A histidine projects from a helix of the target, beside a pair of arginines and a sheet bearing aromatic and aliphatic side chains. The target is a DUF4258 domain-containing protein from Candidatus Thorarchaeota, and the binder is a nanobody. Every structure and binding outcome here comes from computation rather than experiment.

Target sequence: MIIFTKHALERMKQRAITRDEVIQVLSTSKERMTDSLGHSSAQMDSNGKILRVFFVEQDGNIVVITAYRTSKIKYRKT

Starting nanobody: EVQLLESGGGLVQPGGSLRLSCAASGRTFSIIVMAWFRQAPGKERELVSEIFSDGDTEYADSVKGRFTISRDNSKNTLYLQMNSLKPEDTAVYYCNAFSLEGLLEPYYWGQGTLVTVSS

Modelled complex:
């Protein structure tokens, strides 16, 4: 189950990112990372930028913390 | 519970630089995102910059290239380096931390530090 925090919804509204876009990233992305604190990110190309989703997993749920678009080259593996 | 203590605000001339600090104490391991907000007189509080637990950062367009957010995890301190300051950067700057504590999503705020950019 995917849960959107109030923080995530506020940032998504400011950045014009829809819930459907975030769900698409979480369900189809093959580019995922998890740090030593259990904080995870997933990303996909979207409209010439990279859409990144920052989340944690709690009790079998994906809890979305924020999402943002970036052109930063470090997120492009090729 | 997290306590945030800001410092480093002051009066500076246009083109000058200032470094804000925000010392975090308490249960700092629950913090997922830290950020700087600012509020100018008569305006709504706006996001300036944020830093995520993986070290990635985002900036408001109005400050991109001039401001740098960073964090020193050994000191639990958030920084904002502000270069090439403009009169429109005048505001009270607030440190903000977002935590996830079970089902609770608490925000913690500092008291704010005033930055005035004036000739």
């Amino acid at each position: 189950m995917i849960i959107f925090t109030k923080h995530a919804l506020e940032r998504m509204k400011q950045r014009a990112i829809t819930r459907d876009e975030v769900i698409q990233v979480l369900s189809t992305s093959k580019e995922r990372m998890t740090d030593s604190l259990g904080h995870s990110s997933a990303q996909m190309d979207s409209n010439g930028k990279i859409l990144r989703v920052f989340f944690v997993e709690q009790d079998g749920n994906i809890v979305v913390i924020t999402a943002y678009r970036t052109s930063k080259i470090k997120y492009r593996k090729t | 519970e997290v306590q945030l203590l800001e410092s480093g605000g002051g009066l500076v001339q246009p083109g000058g630089s200032l470094r804000l600090s925000c010392a975090a104490s308490g249960r700092t391991f629950s913090i997922i995102v830290m950020a700087w907000f600012r509020q100018a007189p008569g305006k709504e509080r706006e996001l300036v910059s944020e830093i995520f637990s993986d070290g990635d950062t985002e900036y408001a367009d109005s400050v991109k290239g001039r401001f740098t957010i960073s964090r020193d995890n050994s000191k639990n301190t958030l920084y904002l380096q502000m270069n090439s300051l403009k009169p429109e950067d005048t505001a009270v700057y607030y440190c903000n931390a977002f935590s996830l504590e079970g089902l609770l999503e608490p925000y913690y705020w500092g008291q704010g530090t005033l930055v005035t950019v004036s000739s």

Numbering runs sequentially along each chain, not by an antibody scheme. Edits are always to the binder, and each mutant is compared with the parent, the best design so far.

Problem. Say what L100→F in CDR3 does to the predicted interaction with the target.

Solution. Nothing notable; the modelled interaction holds. Leucine rests on target Q58 and V63, and phenylalanine also reaches V56 and I65. Elsewhere, binder I32 trades target F54 for H39, and binder V33 and L47 lose target H7 and R11. Gains and losses may cancel. The parent stays.

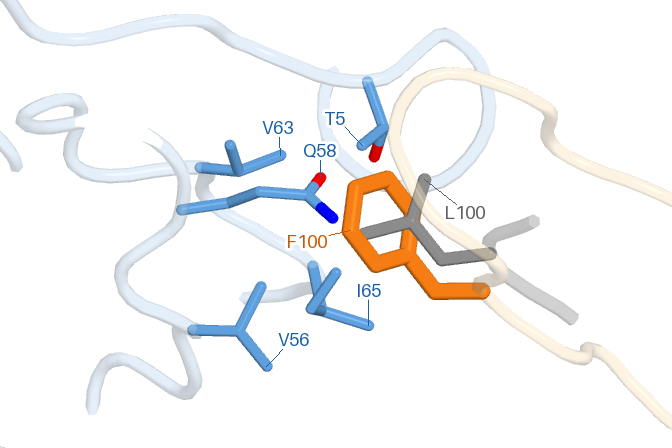
L100→F near target V56, Q58, V63 and I65, with the old side chain gray, the new one orange and target residues blue. In every panel, a dashed line is a polar contact in that particular model; the text counts only contacts that most of the models share.

Problem. Is F52→W/D54→T in CDR2 predicted to be a gain-of-affinity pair?

Solution. No, computed affinity is about unchanged. In the parent, F52 lies against target F54, T66 and Y68, while D54 forms a salt bridge with target R52. The mutant cannot be placed reliably, so contacts offer no explanation. Neither edit is kept.

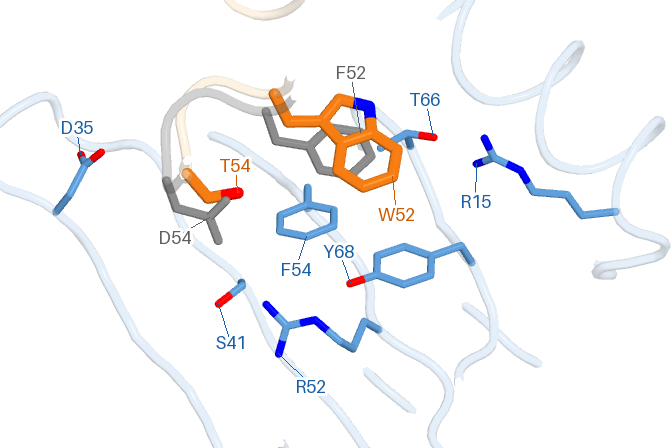
F52→W/D54→T with target R52, F54, T66 and Y68.

Problem. Would you expect S53→W/L100→G to loosen this binder's hold on the target?

Solution. No, the predicted hold is much the same. In CDR2, tryptophan gives up serine's hydrogen bond to target H39 and leans on target M33 and F54. Glycine leaves target Q58 and V63, only grazing V56. New aromatic contact may offset what is lost, but the parent stands.

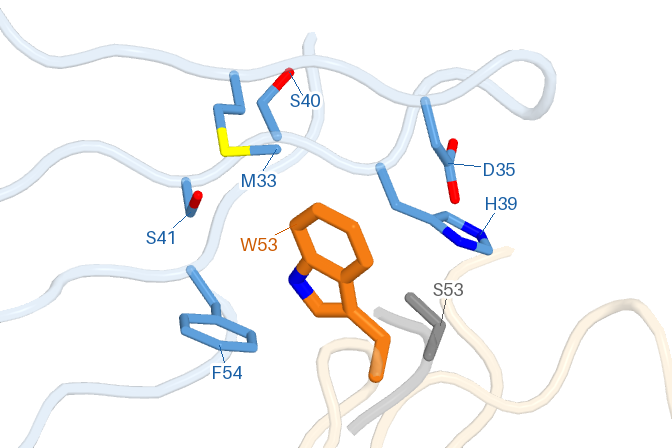
S53→W with target M33, H39 and F54.

Problem. Does E58→R/E105→S disrupt the binder's modelled association with the target?

Solution. Yes, predicted association is disrupted. In the parent, E58 of CDR2 touches target Y68, and E105 of CDR3 meets target T5 and hydrogen-bonds to the backbone of K6. The mutant has no dependable pose. Losing that bond or bringing arginine to a basic surface could be responsible. Both edits are dropped.

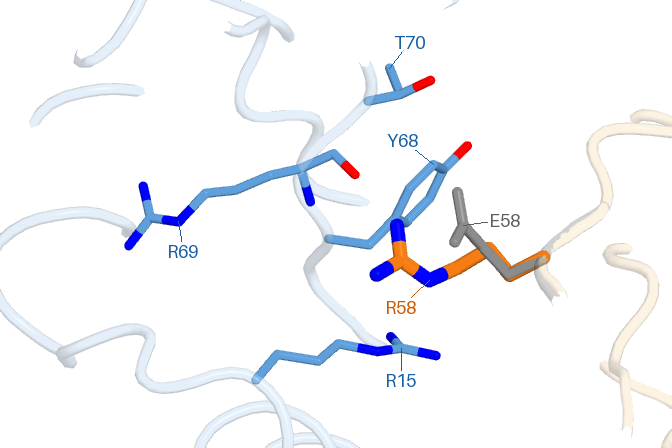
E58→R, laid onto the parent's pose, with target R15, Y68 and R69.

Problem. Say what P106→S in CDR3 does to the predicted interaction.

Solution. It tightens the modelled interaction. Neither residue touches the target steadily, but the loop's contacts shift. The backbone of binder G102 now hydrogen-bonds to target Q58, and binder L103 settles on target I3 and V63. Binder V33, F98 and L100 lose target H7, T5 and Q58, respectively. Removing proline's backbone constraint may let the loop seat better. This mutant becomes the parent.

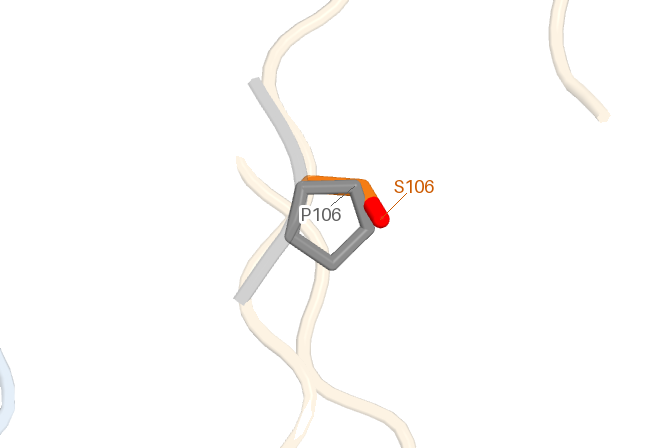
P106→S, with no target residue close enough to draw.

Problem. Is F52→Y/L100→N expected to raise affinity?

Solution. No, it reduces predicted affinity. Tyrosine keeps target T66 and Y68 but loses F54. Asparagine touches target I65, where leucine only brushed a largely nonpolar patch, and binder E105 loses a hydrogen bond to the backbone of target H7. A polar amide may suit that patch poorly, though neither edit is isolated. The parent stays.

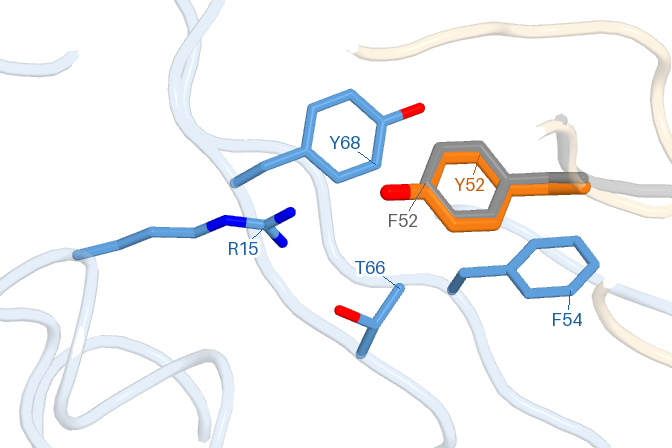
F52→Y with target R15, F54, T66 and Y68.

Problem. Would you expect D54→N in CDR2 to loosen the hold?

Solution. No, it is predicted to tighten it. Asparagine keeps contact with target F54 but forfeits the salt bridge to target R52, and binder D56 loses its own to target K72. These losses do not explain a gain; perhaps shedding a negative charge helps near acidic target D35. N54 is carried forward.

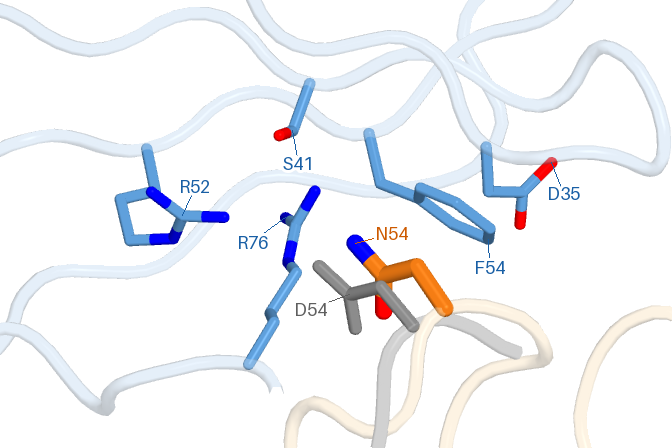
D54→N with target D35, R52 and F54.

Problem. Does I32→M/F52→R disrupt the modelled association?

Solution. Yes, predicted association is severely disrupted. In CDR1, isoleucine sits against target F54 and I65, whereas methionine finds no steady partner. Arginine retains phenylalanine's contacts with target F54, T66 and Y68 but puts positive charge near target R15. Repulsion, lost hydrophobic contact or both could account for the drop. Neither edit is kept.

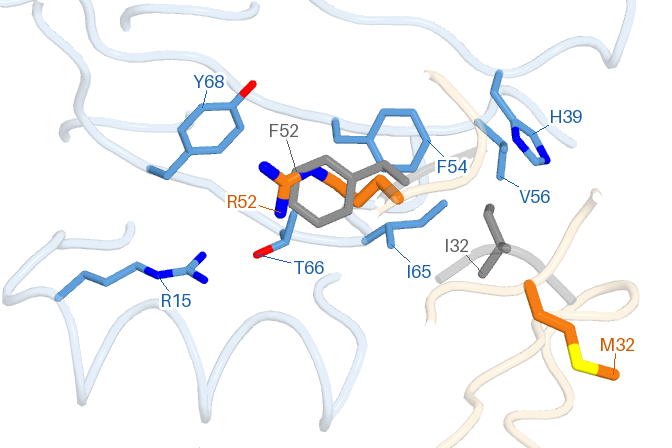
I32→M/F52→R with target R15, F54, I65, T66 and Y68.

Problem. Say what V33→I in CDR1 does to the predicted interaction.

Solution. Nothing notable; the computed interaction holds. Valine only skims target H7 and I65, while the larger isoleucine meets both, and binder Y107 gains a hydrogen bond to H7. The extra carbon appears to fit without adding much, and V33 remains.

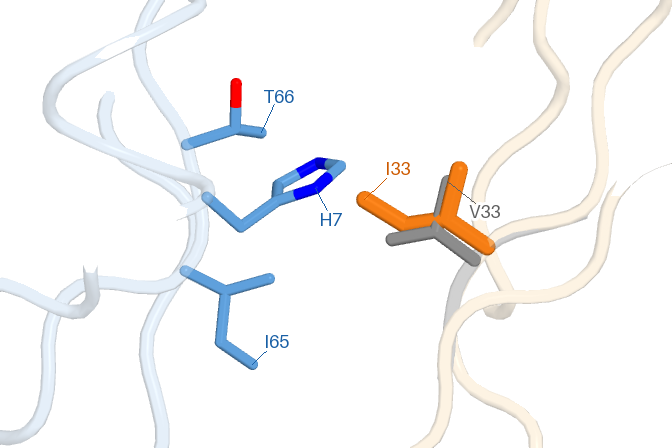
V33→I with target H7, I65 and T66.

Problem. Is F52→Y/E58→I in CDR2 a gain-of-affinity pair in the prediction?

Solution. Yes, computed affinity improves. This time tyrosine keeps target F54, T66 and Y68 and adds a hydrogen bond to target R15. Isoleucine offers a nonpolar surface to target Y68, where glutamate lay. Binder V33 and Y107 also gain contacts with target H7. Because F52→Y appeared earlier in a mutant that fared worse, its companion edit or the changed parent probably matters. Both edits join the parent.

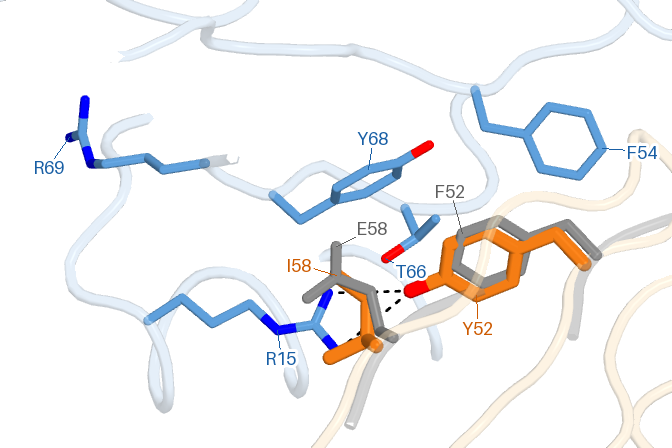
F52→Y/E58→I with target R15, F54, T66 and Y68.

Problem. Would you expect E50→R in CDR2 to loosen the hold?

Solution. Yes, the predicted hold loosens sharply. Glutamate lies along target R11 and forms salt bridges with both R11 and R15 on the helix. No trustworthy pose emerges for the mutant, but reversing the charge most likely turns attraction into repulsion. E50 stays.

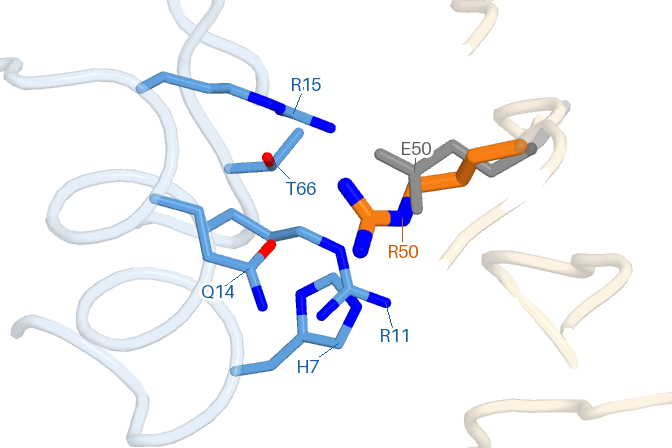
E50→R, laid onto the parent's pose, with target R11, Q14 and R15.

Problem. Does F98→Y/Y107→W in CDR3 disrupt the modelled association?

Solution. No, association is predicted to be promoted. Y98 preserves phenylalanine's contacts with target H7 and I65. W107 gives up tyrosine's hydrogen bond to the backbone of target H7 but covers both K6 and H7. The broader ring may fit this end of the helix better, although the credit cannot be divided. Both edits are carried forward.

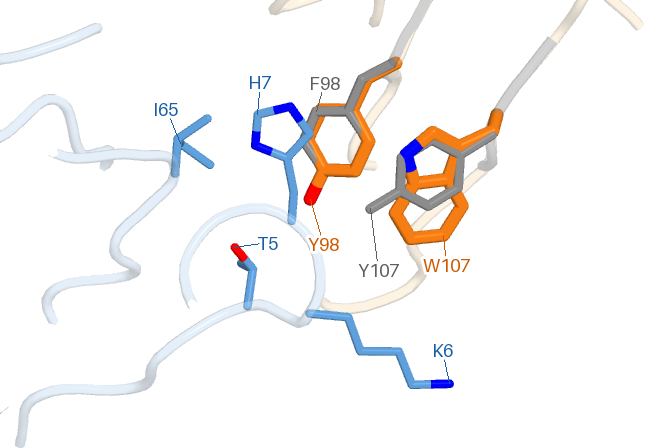
F98→Y/Y107→W with target K6, H7 and I65.

Problem. Say what N54→K in CDR2 does to the predicted interaction.

Solution. Very little; the modelled interaction holds. Lysine keeps target F54 and extends to H39, S40 and S41. Meanwhile binder Y52 exchanges its hydrogen bond to target R15 for one to T66, leaving Y68 for H7 and I65. The rearrangement seems an even trade, and N54 remains.

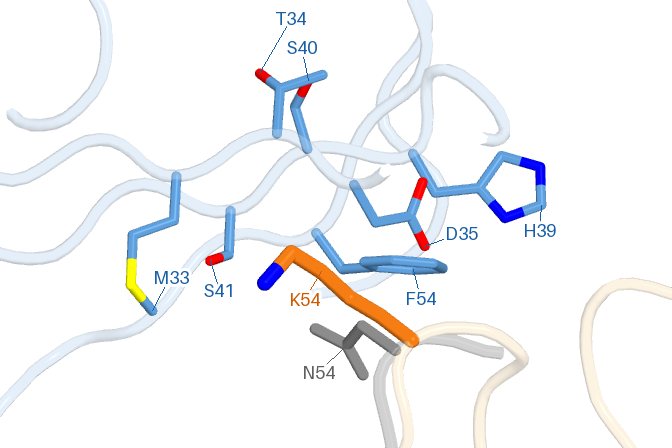
N54→K with target H39, S40, S41 and F54.

Problem. Is Y52→F/W107→E expected to be a gain-of-affinity pair?

Solution. No, it lowers computed affinity. Phenylalanine keeps the ring contacts but cannot hydrogen-bond to target R15. Glutamate makes no lasting contact where tryptophan covered target K6 and H7, and framework L47 loses target R11. The missing hydroxyl, the missing tryptophan ring or both may be to blame. The parent stands.

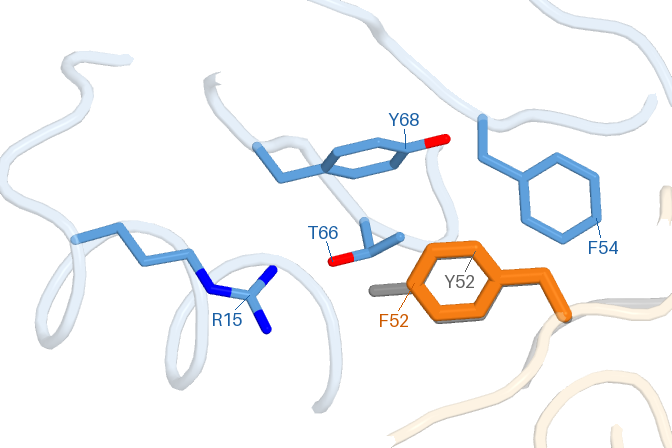
Y52→F with target R15, F54, T66 and Y68.

Problem. Would you expect S53→T/E101→R to loosen the hold?

Solution. No, the predicted hold tightens. In CDR2, threonine keeps serine's hydrogen bond to target H39 and also nestles against that residue, plausibly through its added methyl group. Binder N54 gains a hydrogen bond to target Y68. Position 101 in CDR3 has no steady contact before or after, so contacts leave its share unexplained. This mutant becomes the parent.

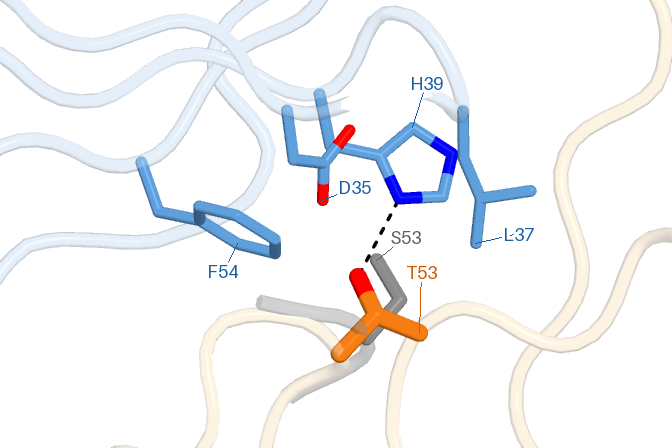
S53→T with target L37, H39 and F54.

Problem. Does D56→M/L100→W disrupt the modelled association?

Solution. Yes, predicted association is badly disrupted. In CDR2, methionine touches target F54 and Y68 but cannot reproduce aspartate's salt bridge to target R52 or hydrogen bond to Y68. Tryptophan presses on target V56, Q58, V63 and I65, which leucine only grazed. Binder Y52 also loses target R15 and Y68. The added bulk apparently fails to repay the lost polar bonds, and may itself cost something. Neither edit is kept.

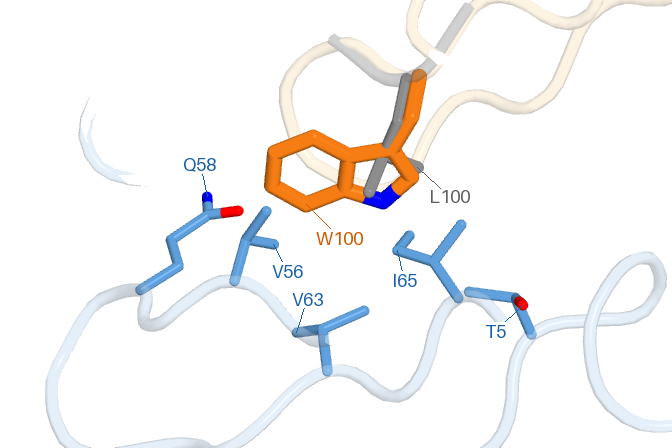
L100→W with target V56, Q58, V63 and I65.

Problem. Say what D56→E/L103→E does to the predicted interaction.

Solution. It loosens the modelled interaction. The longer E56 still pairs with target R52 but loses both the hydrogen bond and the close contact with Y68. In CDR3, E103 hardly reaches target I3 and Q58, whereas leucine lay against I3 and V63. Binder Y52 again lets go of target R15 and Y68. Poor reach at 56 and charge at a nonpolar patch are both plausible causes. The parent stays.

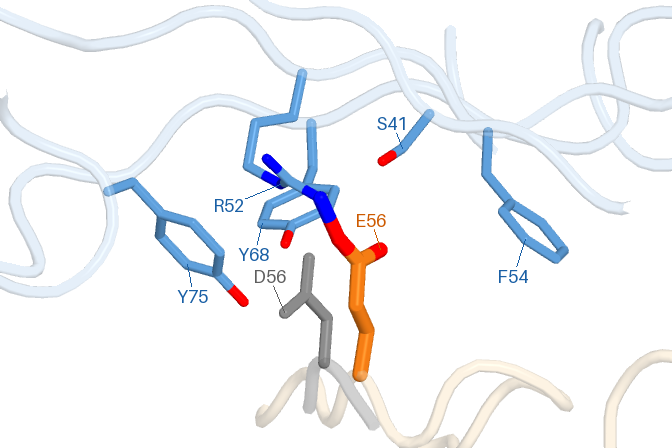
D56→E with target R52, F54 and Y68.

The best design overall carries F52→Y/S53→T/D54→N/E58→I/F98→Y/E101→R/P106→S/Y107→W. It is predicted to bind far better than the starting nanobody, and its modelled interface is a confident one.

Final nanobody: EVQLLESGGGLVQPGGSLRLSCAASGRTFSIIVMAWFRQAPGKERELVSEIYTNGDTIYADSVKGRFTISRDNSKNTLYLQMNSLKPEDTAVYYCNAYSLRGLLESWYWGQGTLVTVSS

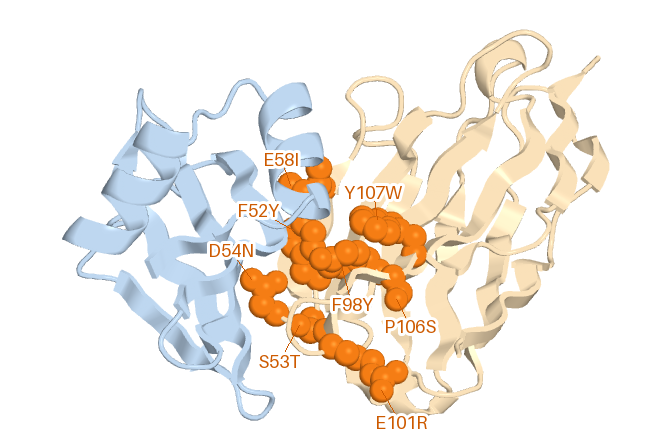
The final complex, with the target pale blue, the binder pale orange and side chains that differ from the start as orange spheres.

Against the target's helix, the predictions favor an acid at binder position 50, facing R11 and R15, and aromatic rings at 98 and 107 around H7. Binder E105 bonds to the backbone of target K6 and H7.

Across the sheet, they favor tyrosine at binder position 52, spanning target F54, T66 and Y68 with its hydroxyl toward R15. Threonine at 53 suits target H39, aspartate at 56 links target R52 and Y68, and asparagine at 54 does better than aspartate. Aliphatic side chains at binder positions 32, 58 and 103 cover target F54 and I65, Y68, and I3 and V63, respectively. Serine in place of proline at 106 appears to help CDR3 settle. Many of these preferences come from paired edits and remain tentative.

The predictions argue most clearly against positive charge facing target R11 and R15. Less certainly, they discourage replacing binder D56 or putting an acid at 103 or 107. Extra bulk at 33 or 100 adds contacts without any predicted gain.